# Fitting a minibinder to a WYL domain-containing protein

How does a small helical protein settle onto a surface that mixes positively charged arginines, tyrosines and hydrophobic side chains? Charged groups need partners when they leave water, while nonpolar groups favor burial. This is the problem posed by a site on a WYL domain-containing protein from Undibacterium sp. KW1.

Target sequence: MFNEEEGFAISIALTAARQLKLLDVAPSIESAQSKLQRILPDQLRQRLRAADTAIELNLQPATMPADKEVLAKISHAVAHKQSINLQYRSVSDMVSERKLDAYGLAFHATHWYVVGFCHLRQDIRSFRLDRVMRAELLSQQFTSPPDFSVISYLRSAVASIPRAYSVELLLKTDMQYARRYLSDAIAVLEQTTGGVLLYNQSEDLSWFARQLAALPFDFEVRKPAQLQDELRKVAERLLKNCS

Starting minibinder, 63 residues: MRELMREFGITDEMFIDSLADALTRRFRRSPPEAYEDDADEILNLFNVDDGGLHDRLVELMRQ

Predicted starting complex, target first:
Amino acid sequence: MFNEEEGFAISIALTAARQLKLLDVAPSIESAQSKLQRILPDQLRQRLRAADTAIELNLQPATMPADKEVLAKISHAVAHKQSINLQYRSVSDMVSERKLDAYGLAFHATHWYVVGFCHLRQDIRSFRLDRVMRAELLSQQFTSPPDFSVISYLRSAVASIPRAYSVELLLKTDMQYARRYLSDAIAVLEQTTGGVLLYNQSEDLSWFARQLAALPFDFEVRKPAQLQDELRKVAERLLKNCS
Amino acid sequence: MRELMREFGITDEMFIDSLADALTRRFRRSPPEAYEDDADEILNLFNVDDGGLHDRLVELMRQ
């Protein structure tokens, strides 16, 4: 039997999962929400309906929901350290099969990824889950490297492109206020004694400068110098448009 | 990505050359038979769904 706090938490989690389009099972999510509402006391059910209308989640949804069966099999393989056979379709439409020792799953930049040791290439590789046609569990087990971070692996690949800029700002505000305007999808925020540090890898400093111009608090650009130039261009254009 | 390239006058060739350099640094000892997977992985991370660019990138990596 769920208490009031547990029922509320489950309802919010189901709403977030639907909005993020994490799985190709939206009708099942809706069915679960309906079943949850039927077993809850009337008072809790009314509070959940009020919360649904009062709470707005601004989440960036997946570009493609993950296949339920593929995600379930890969999640199982990661948890039990079982090798899998992947049937995978590349960006050039080439289908291949490879054995993968999956180290983890991550949702990154609106796509699901699995990262692990690919036996075909004898190296760690990442695969986008919407391109996995089939995943089959194998009887073989493996040992994963300690402290492997799937998110760090994915970020390091993006950071290796020469045109990606490392952005570092000191935001002259507190963490709570900064988070109201800057989601985790846009930037990594770190509290310090002098303010909030912002880190971001940007491919388009002009676009990023326009986002910064909308912030209601002061900031100091630490890196890169090119971002200062882009901010100056935005300011000059805005002043030119004023009488 | 493609809209940003047009806005800044970046040609496909310039973009592909940059990706080839980044792939060489990321997969510095990758054997030639892995180049297709190397290109697929990086293009996926940049949301580039273009098989022609993939093939062009692999061709450049083989030079």

All structures and outcomes here are computed predictions, untested by experiment. Each mutant is compared with the parent sequence, meaning the best design so far. Substitutions are always in the binder, and target residues are labelled as such.

## Helix 1 and helix 3

True or false: with F8V+A34Y, the binder is predicted to bind less well than the parent sequence.

Result: False; predicted binding improves, and both substitutions are carried forward. In helix 3, A34 only grazes target R121 and R125, whereas the larger Y34 rests against R121. Position 8, in helix 1, makes glancing contacts before and after. The binder shifts, gaining a hydrogen bond from S30 to target R121 and losing some salt bridges. The tyrosine's packing may help, but neither substitution is tried alone.

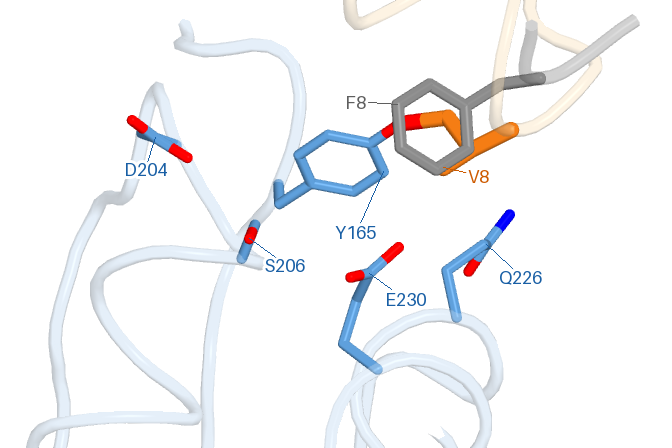
F8V near target Y165, D204, Q226 and E230, with the old side chain gray, the new one orange and target residues blue. Each close-up shows one of several predicted models, with close polar atoms joined by dashes; a bond that most other predictions lack is treated as absent in the text.

Which label fits V8I: beneficial, detrimental or neutral?

Result: Neutral, by prediction. V8 brushes target Y165, Q226 and E230, while I8, in a shifted pose, has no lasting contact. Those light touches apparently contribute little.

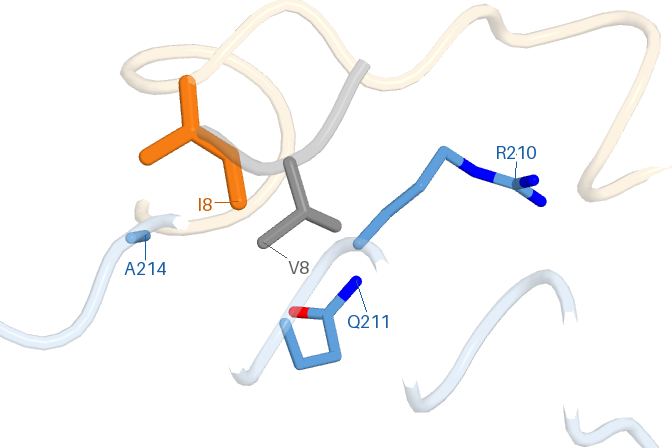
V8I, with the old binder laid onto the new pose, near target R210, Q211 and A214.

## Helix 4

Is predicted binding worse or better with D55H?

Result: Neither; it is about unchanged. The pose moves, but aspartate and histidine both only skim target S92, suggesting little need for a negative charge here.

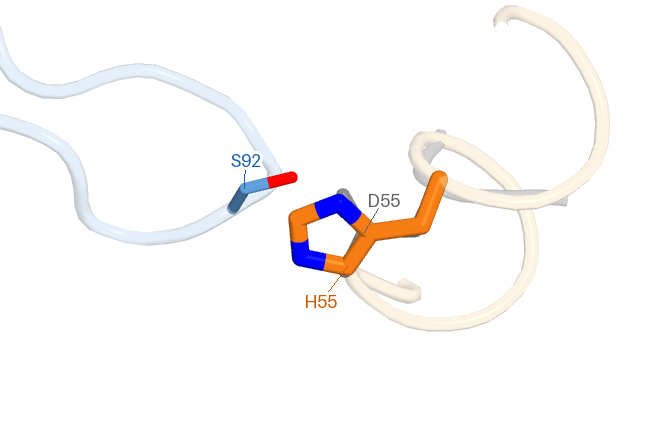
D55H beside target S92, with the old binder laid onto the new pose.

## Helix 3 and the following loop

Does I42T make the modelled binder stick better?

Result: No, predicted binding is far worse. I42 lies against target I161, and the mutant cannot be placed reliably. Threonine is smaller and carries a hydroxyl, probably a poor match for that hydrophobic neighbor.

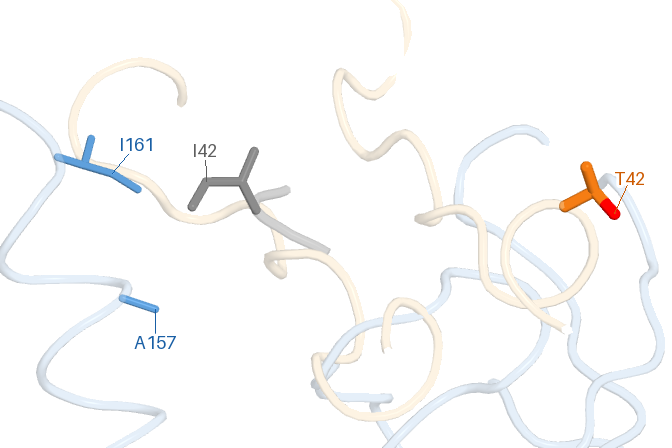
I42T laid onto the earlier pose, near target A157 and I161.

How does D49N fare against the parent sequence?

Result: About equally, in the prediction, so D49 stays. This loop residue's salt bridges with target R128 and R131 become hydrogen bonds. N47 gains a hydrogen bond to target R128, while the D37 backbone loses one to target R125. A neutral polar partner seems sufficient at 49.

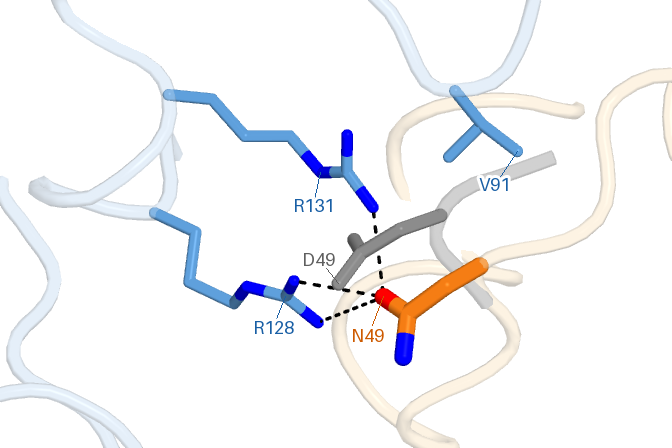
D49N with target V91, R128 and R131.

True or false: D37W+E41T weakens predicted binding.

Result: True, by a wide margin. In the parent sequence, D37 forms salt bridges with target R98 and R125, and E41 hydrogen-bonds to target S126 and Y153. The mutant has no dependable pose. Removing two acids beside arginines is a plausible cause, though their separate costs are unknown.

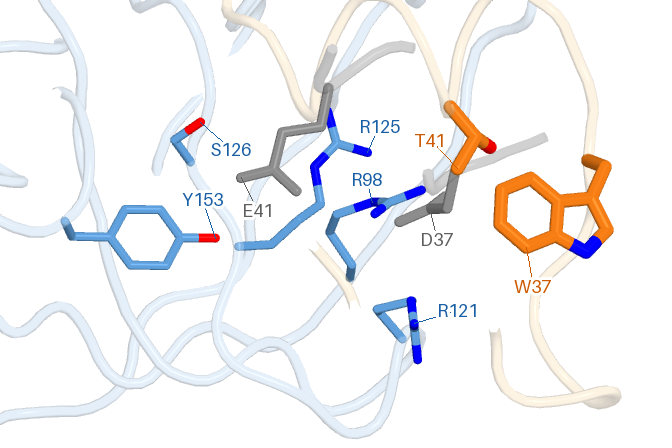
D37W+E41T laid onto the earlier pose, among target R98, R121, R125, S126 and Y153.

## Helix 2 and other contact points

Is A22F+D49G beneficial, detrimental or neutral?

Result: Strongly detrimental to predicted binding. A22 sits against target I161, and D49 pairs with target R128 and R131; the mutant's placement is uncertain. Phenylalanine may crowd a space suited to alanine, while glycine cannot supply the side-chain hydrogen bonds that asparagine preserves. Either could be responsible.

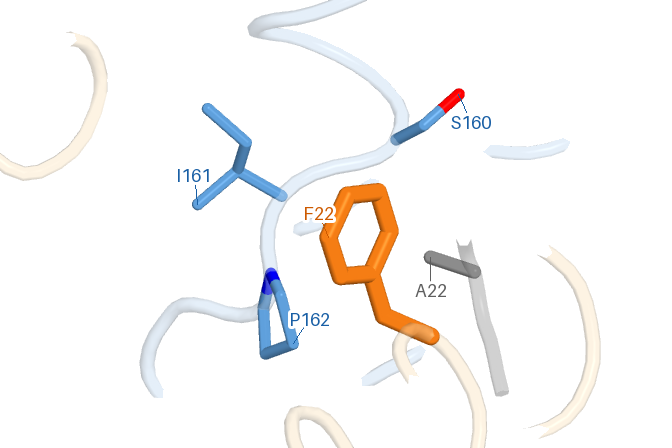
A22F beside target S160, I161 and P162.

Is binding expected to be worse or better with R26E+D40P?

Result: Far worse. R26 contacts target Y153 and A157, while D40 hydrogen-bonds to target Y88 and the V91 backbone and pairs with target R125. No convincing pose emerges for the mutant. Proline could distort helix 3 as well as remove those bonds, but the charge reversal at 26 may also matter.

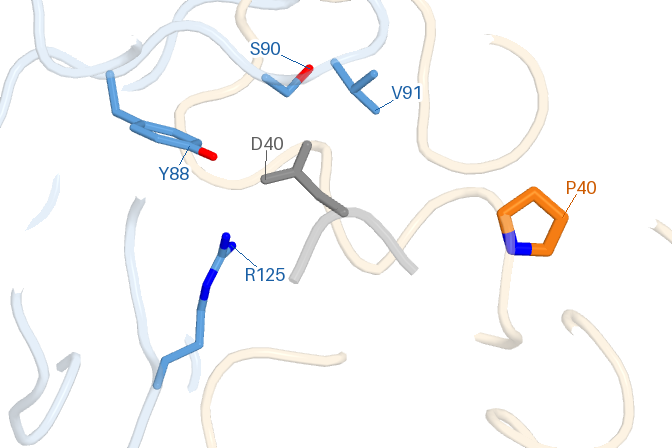
D40P laid onto the earlier pose, near target Y88, S90, V91 and R125.

Does R26Y help the binder hold on?

Result: No, it makes predicted binding much worse. R26 hydrogen-bonds to target Y153 and lies against both that ring and target A157. Y26 instead meets target S160, and the shifted binder loses contacts at D37 and D40. A rigid ring apparently cannot reproduce arginine's flexible reach.

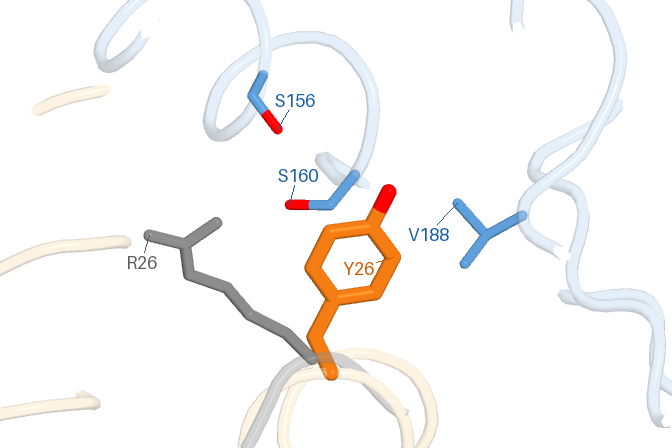
R26Y, with the old binder laid onto the new pose, near target S156, S160 and V188.

## Along helix 3

How does Y34D compare with the parent sequence?

Result: It is predicted to fare worse. D34 still leans on target R121 and adds a salt bridge to it, while the D37 backbone loses its hydrogen bond to target R125. Tyrosine's broad face may suit this arginine better than a charge does, since forming a salt bridge means shedding water.

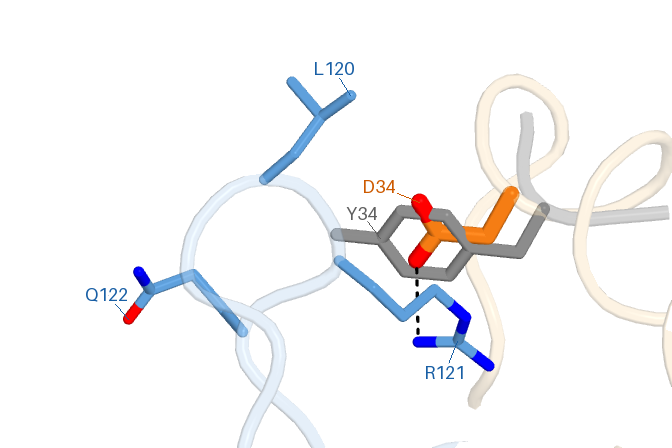
Y34D with target L120, R121 and Q122.

True or false: with F46E, modelled binding falls below that of the parent sequence.

Result: True, far below. F46 nestles against target I161, and with glutamate no reliable pose is found. Putting a charge against this hydrophobic patch is probably costly.

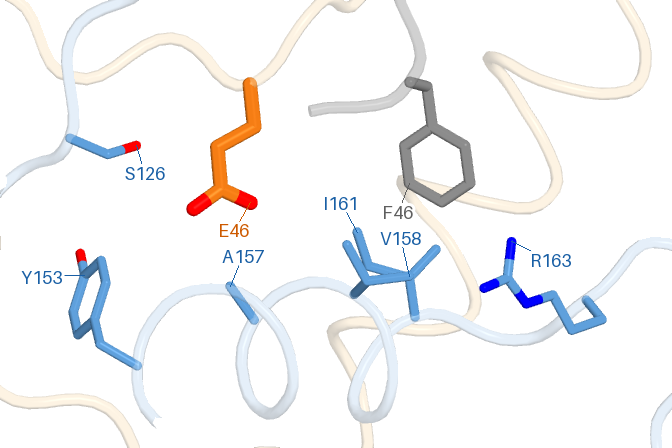
F46E laid onto the earlier pose, near target Y153, A157, V158 and I161.

Would you call I10L+E41R beneficial, detrimental or neutral?

Result: Detrimental, with a large predicted loss. In the parent sequence, loop residue I10 rests on target Y165, and E41 lies against target R125 while bonding to target S126 and Y153. The mutant cannot be positioned with confidence. Repulsion between R41 and target R125 is a reasonable suspect, although I10L cannot be cleared.

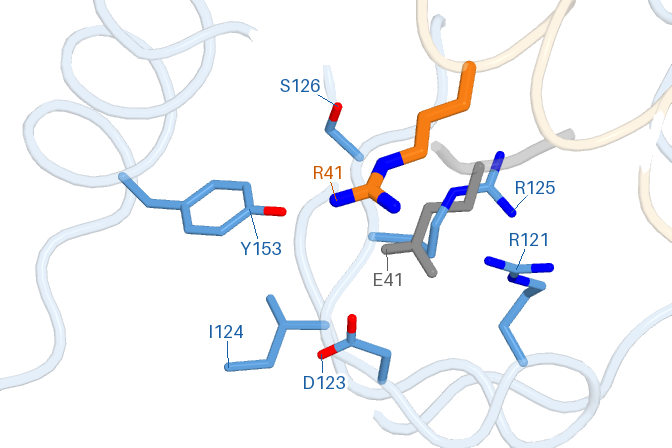
E41R among target R121, R125, S126 and Y153.

## The junction of helix 3 and its loop

Is predicted binding worse or better with F46T?

Result: Better, and this mutant becomes the parent sequence. The binder shifts, and T46 meets target V158 where F46 met target I161. Elsewhere, D40 loses its contacts with target Y88, and D37 its backbone bond to target R125. A smaller uncharged residue is evidently tolerated, but these contacts do not explain the gain.

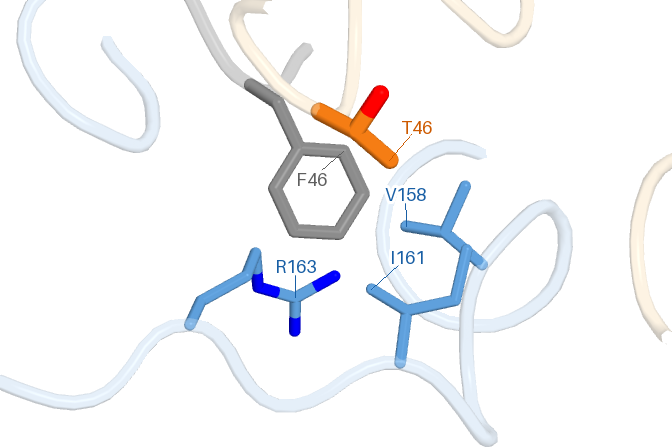
F46T beside target V158, I161 and R163.

Does N47G make the binder stick better?

Result: Yes, predicted binding improves, and G47 is kept. The hydrogen bond from N47 to target H111 disappears, and glycine makes no persistent contact. However, D40 regains target Y88, and the D37 backbone regains target R125. Glycine's backbone freedom may let helix 3 seat more comfortably.

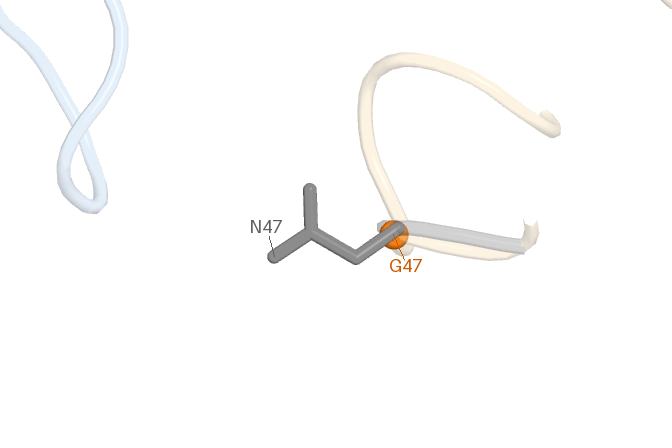
N47G, with the old binder laid onto the new pose and no target residue close enough to draw.

How does T46F+D55N fare against the parent sequence?

Result: It is predicted to fare better, and both substitutions are kept. With G47 present, T46 has no stable target contact, whereas the restored phenylalanine reaches target V158. Position 55 still only grazes target S92. As the pose shifts, R25 gains a hydrogen bond to the target A159 backbone and packing against target I161. The glycine may have changed which residue suits position 46, but the effect of D55N cannot be separated.

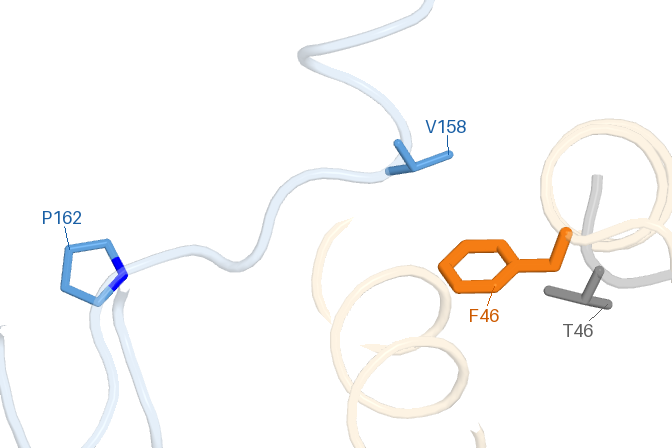
T46F near target V158 and P162.

## The whole interface

This last mutant is the best design overall. It differs from the start by F8V+A34Y+N47G+D55N, has a confidently modelled interface and is predicted to bind far better.

Final sequence: MRELMREVGITDEMFIDSLADALTRRFRRSPPEYYEDDADEILNLFGVDDGGLHNRLVELMRQ

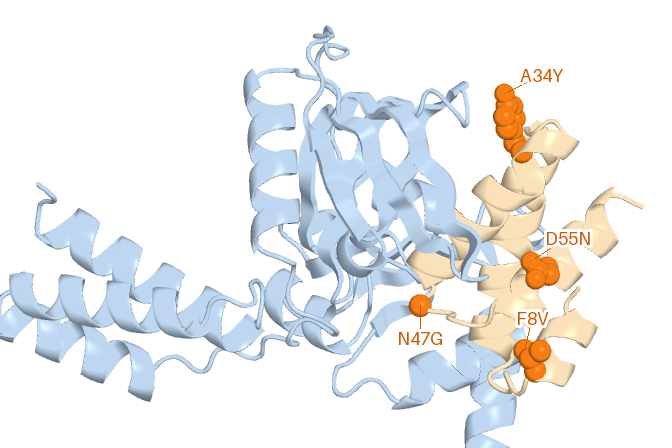
The final complex, with the target pale blue, the binder pale orange and side chains that differ from the start as orange spheres.

## What this target wants

The predictions favor an interface carried by helix 3. Acidic D37 and D40 pair with target arginines, while E41 and N44 form hydrogen bonds to target tyrosines and their neighbors. The case for these three acids rests on their contacts and on double mutants. An aromatic residue is preferred to aspartate at 34, and either aspartate or asparagine serves at 49.

Around target V158 and I161, the favored design presents nonpolar side chains, including I42, L45 and F46, with R25 and R26 contributing from helix 2. Position 46 accepts phenylalanine or threonine, possibly depending on its neighbors, and glycine is favored over asparagine at 47. Positions 8 and 55 appear more forgiving.

The predictions argue against threonine at 42, a negative charge at 46 and tyrosine at 26. Less directly, they warn against replacing the acids at 37, 40 and 41, putting proline inside helix 3, or combining bulk at 22 with the loss of a polar side chain at 49.